Side-chain replacements in a minibinder for a DUF2480 family protein

The target was a DUF2480 family protein from Chitinophagaceae, and the sequence used may represent a single domain of it.

Target sequence: MSELFRNKVAESGIITLDLGDYYPKENVVVFDMKDYLFMELILKEKDFRESLKALDKGIYQDKIAAITCSVDAVIPMWAYMLVASLLQPVAKEIVFANEAAAKTKLLLKNISAIPINDFTDNRVVIKGCGEMPIPEEAYIEITKMLRPVVKGIMYGEPCSTVPVFKKEKSLDPHAATAGKES

Its binding site lay mostly on loops, and was faced by a helical minibinder of 92 residues.

Starting design: SDEGNDDDEELEEILIELLVKLGLEIRAFLKMVKDKEGGEEAKKELSAVYRKVLDDLEKLVNGKSKDSNEELFKKVEEYKKQYKELKKEILQ

Folding the sequences together gives this model.
């Protein structure tokens, strides 16, 4: 965001947080442990290491690598670590998820990493992009994260909001009123 | 002896086949009854048996088993017995 955009937001006293901005854009490529199992049950360690040496890592270049096991098998933790280590240099992101869940899981990770102190004592409008399926968990998580530090939380667009939270002001004993300030 | 080594290799191959067969059967059964109401504790116990079967198979195939072949045969028989009893309990 440019200096100009920050100045406009500061003047309005409202910061808009679009959860769609945290939805990953990259395509998902699956690494399924099932394809490396002996009889779809267990790993043969030597064969697994040989197969990883032969893997075309290029298909993961700048992609989301979704590491999963689509059968009910016992996979040792070192095997997941080997795959993550192998793909880290080429993949944009690595996540333990099936294909359908990979982007949602990364969305939640990106949301949890938001530097919430930048929103301290501000009013925040939470919105999701209508083009992307922003799940309920994302709205719950950002609300939980922001509530301790912000003046207020609203849902919607800047011109049309639904109030969610408003921090109450402390009463000054010398200026006490019967009502709440609005 | 050379004759003892041949017997151990044959027993090991048989054990691998038994563990694979048993593992596949238990997994297929657990999948079949996944959404069936009732027998939840027995399903947990059978899932634990399944994990033990796979653990023994993995160790055997990777040359890490600490059990003798005869000890492992006894384990396979016990796993089969547990599967039979738990399957019956789940289907009741």
């Amino acid at each position: 965001m440019s200096e100009l955009f920050r100045n406009k937001v500061a003047e309005s006293g409202i910061i808009t947080l679009d959860l769609g901005d945290y939805y990953p854009k990259e395509n998902v490529v699956v690494f399924d442990m099932k394809d490396y199992l002996f009889m779809e049950l267990i790993l043969k360690e030597k064969d697994f290491r040989e197969s990883l040496k032969a893997l075309d890592k290029g298909i993961y270049q700048d992609k989301i690598a979704a590491i999963t096991c689509s059968v009910d098998a016992v996979i040792p933790m070192w095997a997941y670590m080997l795959v993550a280590s192998l793909l880290q240099p080429v993949a944009k992101e690595i996540v333990f998820a099936n294909e359908a869940a990979a982007k949602t899981k990364l969305l939640l990770k990106n949301i949890s990493a938001i530097p919430i102190n930048d929103f301290t004592d501000n009013r925040v409008v939470i919105k999701g992009c209508g083009e992307m399926p922003i799940p309920e968990e994302a709205y719950i998580e950002i609300t939980k994260m922001l509530r301790p530090v912000v003046k207020g939380i609203m849902y919607g667009e800047p011109c049309s909001t639904v109030p969610v939270f408003k921090k109450e002001k402390s009463l000054d004993p010398h200026a006490a009123t019967a009502g709440k300030e609005s | 002896s050379d004759e003892g080594n041949d017997d151990d290799e044959e027993l090991e191959e048989i054990l691998i086949e038994l563990l694979v067969k048993l593992g596949l059967e238990i997994r297929a059964f657990l999948k079949m009854v996944k959404d069936k109401e009732g027998g939840e504790e027995a399903k947990k116990e059978l899932s634990a048996v399944y994990r033990k079967v796979l653990d023994d198979l993995e160790k055997l195939v990777n040359g890490k088993s600490k059990d003798s072949n005869e000890e492992l045969f006894k384990k396979v028989e016990e796993y089969k017995k547990q599967y039979k009893e738990l399957k019956k309990e789940i289907l009741q």

One part of the site ran from target F38 to E45, where the hydrophobic F38, M39, L41, I42 and L43 lay among charged residues. The other ran from V71 to W78 and included the acidic D72, followed by A73 and V74. Every structure and every effect on binding described here was predicted by computation, and none was measured.

In the starting design, the binder's first helix presented I16, V20 and L24 to the patch formed by target F38, M39 and L41, with R27 further along. The second helix met the target from Y50 to N62, and K64, in the following loop, formed a salt bridge with target E45. Each mutant was made from the best design so far, called the template, and compared with it. The starting design was the first template.

The first mutant, S47H in the binder's second helix, was predicted to be strongly deleterious. S47 had no stable contact with the target, yet with histidine there the binder could not be placed reliably on the site. The larger ring may have disturbed the binder itself, but the contacts did not explain the result.

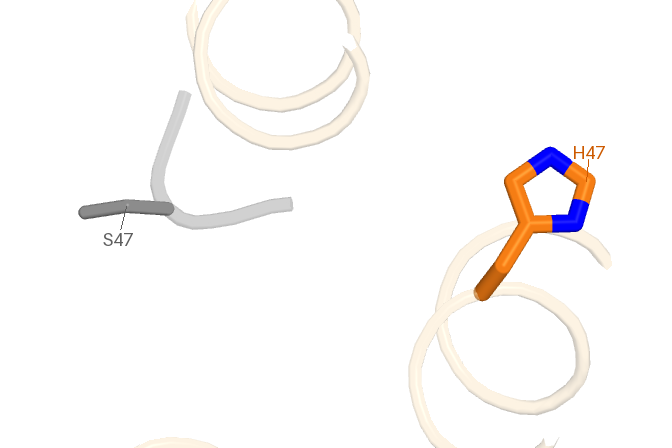
S47H laid onto the template's pose, with the old side chain in gray, the new one in orange, and no target residue (blue in close-ups) near enough to be drawn. Only one of the repeated predictions is pictured each time, with dashes for its possible hydrogen bonds; the text goes by what most predictions agree on, which may be fewer bonds.

R27E, in the first helix, was predicted to weaken binding greatly. The arginine had rested against target E40 and D72 and formed hydrogen bonds to their backbones, whereas the mutant gave no trustworthy model of the complex. Glutamate cannot donate those bonds, and its negative charge was probably unwelcome between two acidic residues.

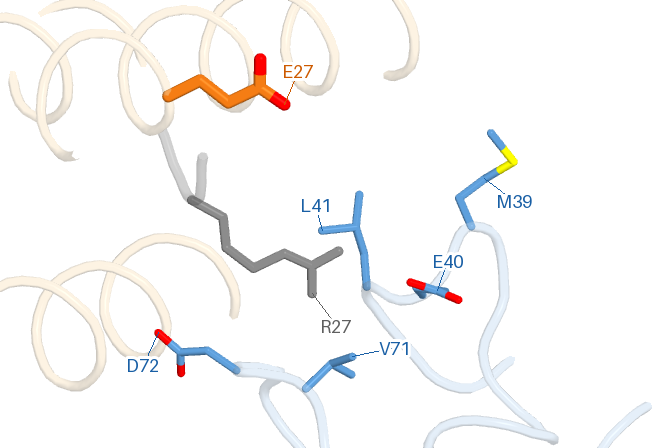
R27E laid onto the template's pose, beside target M39, E40, L41, V71 and D72.

For Y50V, in the second helix, the prediction was a severe weakening of binding. Y50 had lain against target L41 and D72 and made a hydrogen bond to the D72 backbone. With valine, the binder's placement became uncertain. This short, branched side chain has no hydroxyl and presumably could not span the distance that the ring had covered.

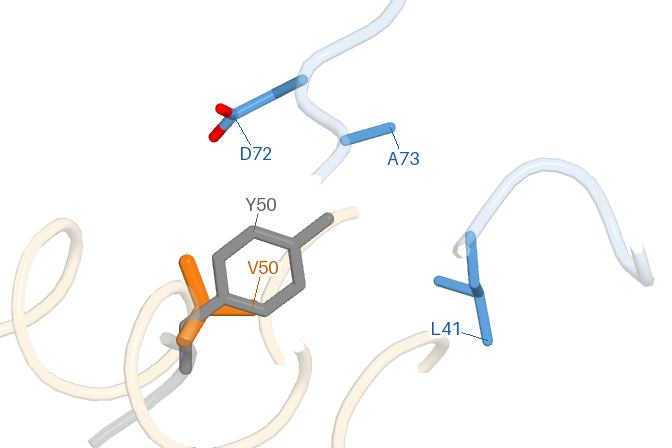
Y50V with target L41, D72 and A73.

One helical turn along, L54M was also predicted to be highly deleterious. L54 had sat where the two parts of the site met, touching target L41 and I42 as well as A73 and V74. No dependable binding arrangement emerged for the mutant. Since methionine is also hydrophobic and similar in size, the result suggested that leucine's branched shape mattered.

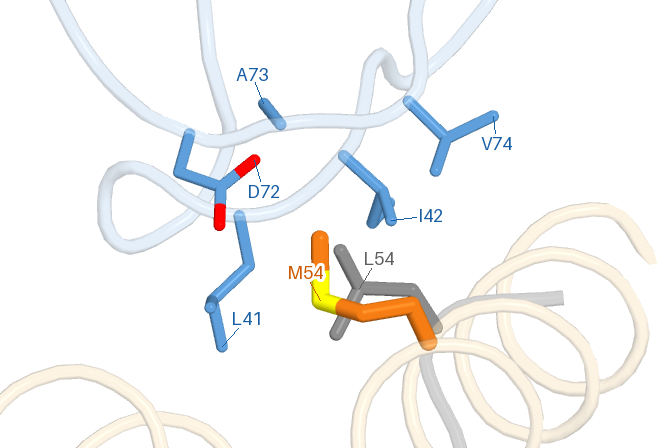
L54M among target L41, I42, D72, A73 and V74.

L54Q, at the same position, was predicted to weaken binding. Glutamine formed a hydrogen bond to the backbone of target L41 but gave up the leucine's hydrophobic contacts. Elsewhere, binder R51 came against target V74 and binder V61 against target F38. These gains apparently did not make up for putting a polar amide in nonpolar surroundings.

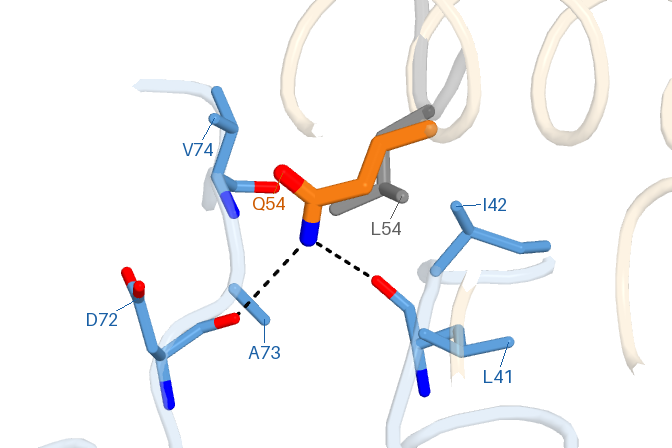
L54Q with target L41, I42, D72, A73 and V74.

N62Q, near the end of the second helix, was predicted to have a large deleterious effect. N62 had made hydrogen bonds to the backbone of target L43 and E45, and the mutant could not be positioned with any certainty. Glutamine carries the same amide one methylene further out. Backbone groups have little freedom to adjust, so the extra length may have spoiled the geometry.

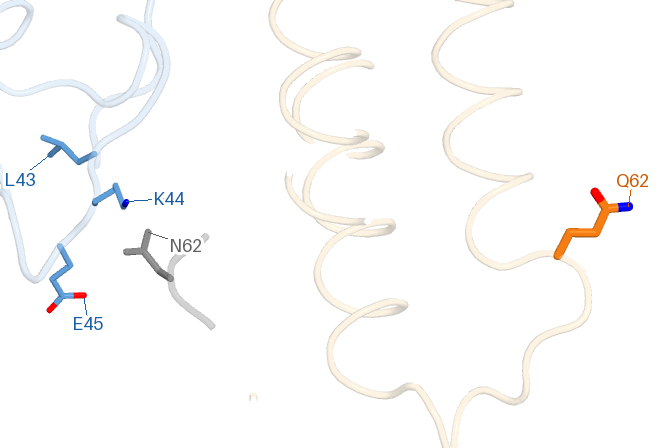
N62Q laid onto the template's pose, next to target L43, K44 and E45.

The replacement Y50W was predicted to be neutral, and the template was kept. Tryptophan lay against target D72 and A73, without the tyrosine's hydrogen bond or its contact with L41. Binder R51 also lost its salt bridge to target D72, and binder V61 its contact with target I42. That these losses were tolerated suggested that a broad aromatic surface could compensate for them.

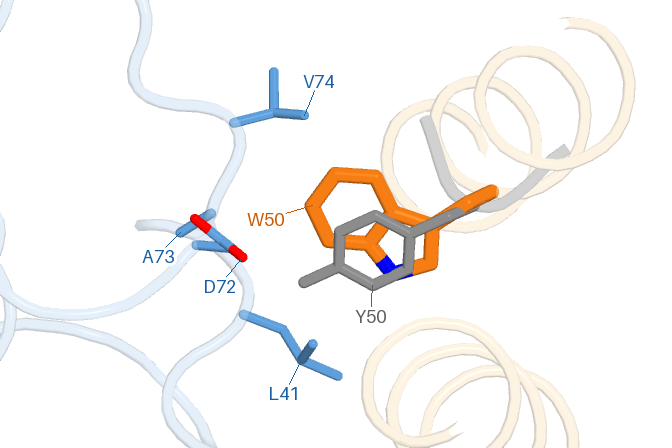
Y50W beside target L41, D72, A73 and V74.

With L54V, weaker binding was predicted. Valine still touched target L41 and V74 but no longer reached I42 or A73, so it probably left the space underfilled. Leucine had now fared better than a flexible, a polar and a smaller substitute, which pointed to a close fit at this position.

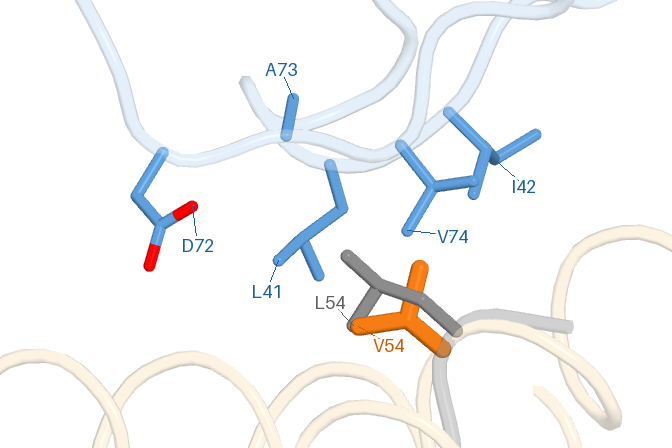
L54V among target L41, I42, D72, A73 and V74.

Y50M was predicted to be deleterious. Methionine kept the contact with target D72, but lost L41 and the backbone hydrogen bond, while binder L54 came away from target I42. The series at position 50 was consistent with a need for both reach and bulk: tryptophan matched tyrosine, the slender methionine fell behind, and the short valine fell much further.

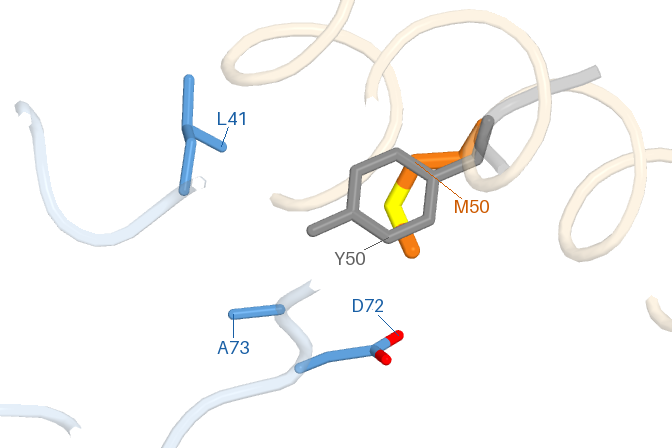
Y50M with target L41, D72 and A73.

Back in the first helix, I16Q was predicted to weaken binding sharply. The isoleucine had nestled against target F38, and with glutamine in its place the complex could no longer be modelled convincingly. A polar amide was probably a poor substitute for a branched hydrocarbon beside that aromatic ring, suggesting that this hydrophobic contact helped to anchor the helix.

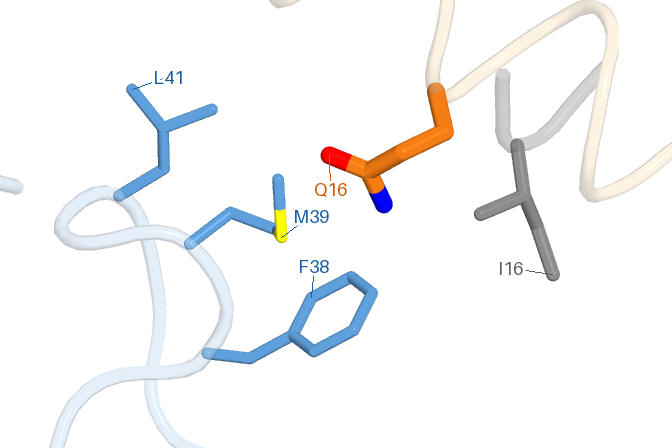
I16Q laid onto the template's pose, near target F38, M39 and L41.

The mutant V61Q, late in the second helix, was predicted to weaken binding. Glutamine retained the valine's contacts with target I42 and K44 and added F38, while binder R27 stopped resting against target D72. A polar group may have been a poor neighbor for F38 and I42, so that the additional contact brought no net benefit.

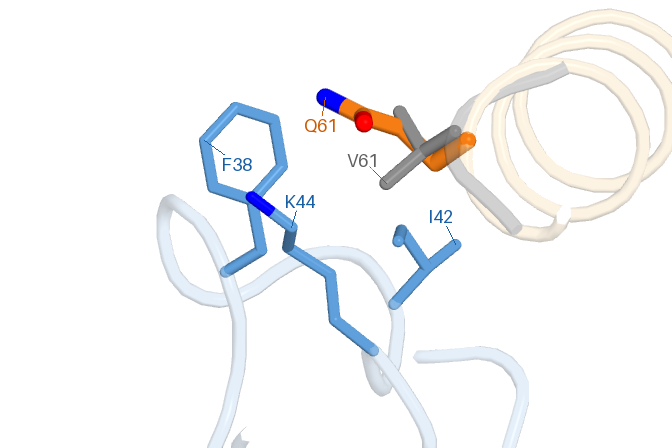
V61Q near target F38, I42 and K44.

D55I, in the middle of the second helix, was predicted to be beneficial, and this mutant became the template. The aspartate had no persistent contact with the target, and the isoleucine only grazed target V74, too little to explain the gain by itself. Removing a negative charge near a hydrophobic patch may have helped, as may isoleucine's greater tendency than aspartate to form a helix.

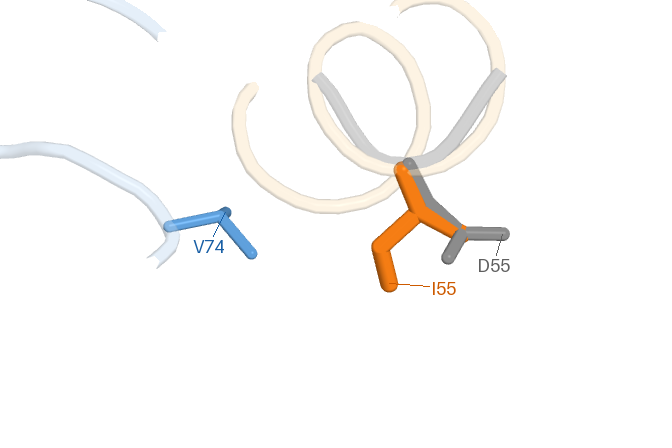
D55I beside target V74.

On the template carrying D55I, E58Y was predicted to strengthen binding. E58, in the second helix, had touched only target I42. Tyrosine kept that contact, extended across L43, E45 and P76, and formed a hydrogen bond to E45. Binder N62 also settled against target E45, although binder R27 ceased to lie against target E40. The ring probably helped by covering more of the site and by offering E45 a hydrogen-bond donor in place of a like charge. D55I/E58Y became the template.

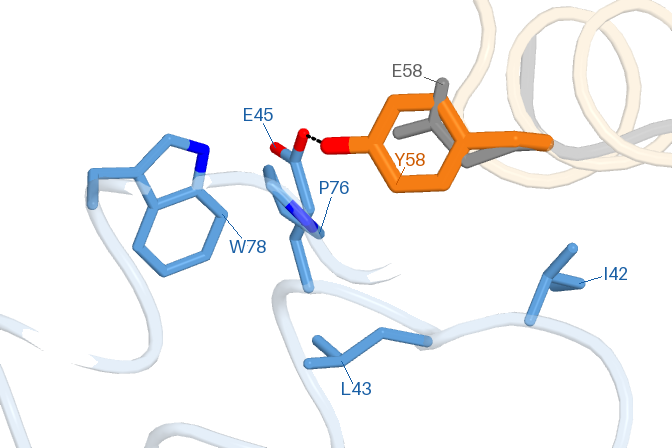
E58Y with target I42, L43, E45, P76 and W78.

The prediction for E17D, in the first helix, was neutral. Neither glutamate nor aspartate engaged the target consistently, so shortening the side chain while keeping its charge presumably changed little at the interface. The replacement was not carried forward.

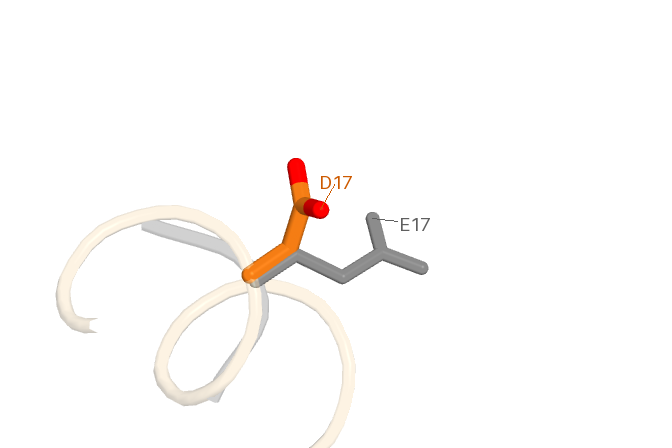
E17D, with no target residue near enough to be drawn.

R51H, in the second helix, was predicted to leave binding about the same, and the template stood. In that template, R51 formed a salt bridge with target D72 and a hydrogen bond to the backbone of A73. Histidine made a hydrogen bond to D72 instead. Binder R27 regained its packing against target E40 but lost its bond to the D72 backbone, and binder Y58 reached target V74. The gains and losses appeared to cancel.

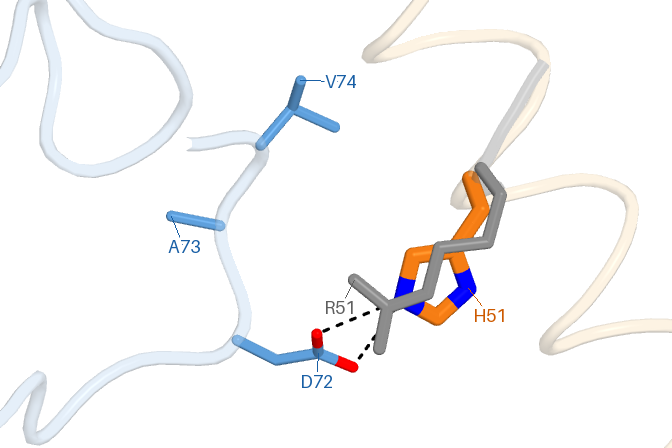
R51H next to target D72, A73 and V74.

The best design overall was therefore D55I/E58Y. It was predicted to bind far better than the starting design, and its interface was modelled with confidence.

Final design: SDEGNDDDEELEEILIELLVKLGLEIRAFLKMVKDKEGGEEAKKELSAVYRKVLIDLYKLVNGKSKDSNEELFKKVEEYKKQYKELKKEILQ

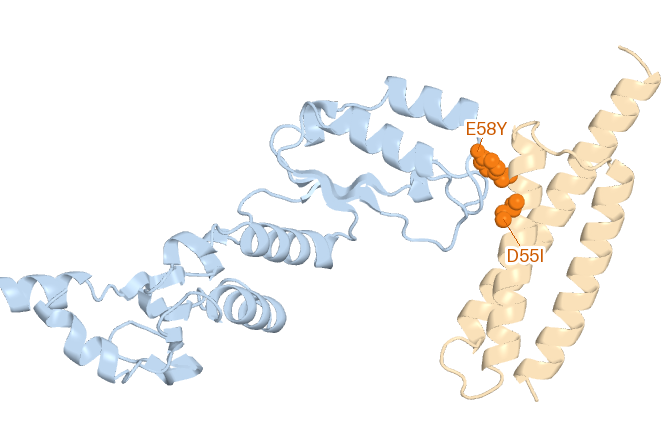
The whole final complex, with the target in pale blue, the binder in pale orange, and the side chains of D55I/E58Y as orange spheres.

Taken together, the predictions favored a binder that laid nonpolar side chains over target F38, M39, L41, I42, A73 and V74. Binder I16, V20, L24, L54, L57 and V61 supplied them, although V20, L24 and L57 were never varied. Leucine was preferred at 54, a large aromatic ring at 50, isoleucine over aspartate at 55, and tyrosine over glutamate at 58. Around this core, the predictions favored arginine at 27 and asparagine at 62, both hydrogen-bonded to the target's backbone, while either arginine or histidine at 51 served as a partner for target D72.

The predictions disfavored glutamine at the binder's hydrophobic positions 16, 54 and 61, a negative charge at 27, smaller nonaromatic side chains at 50, and histidine at 47. Even conservative changes of shape or length at 54 and 62 were predicted to weaken binding.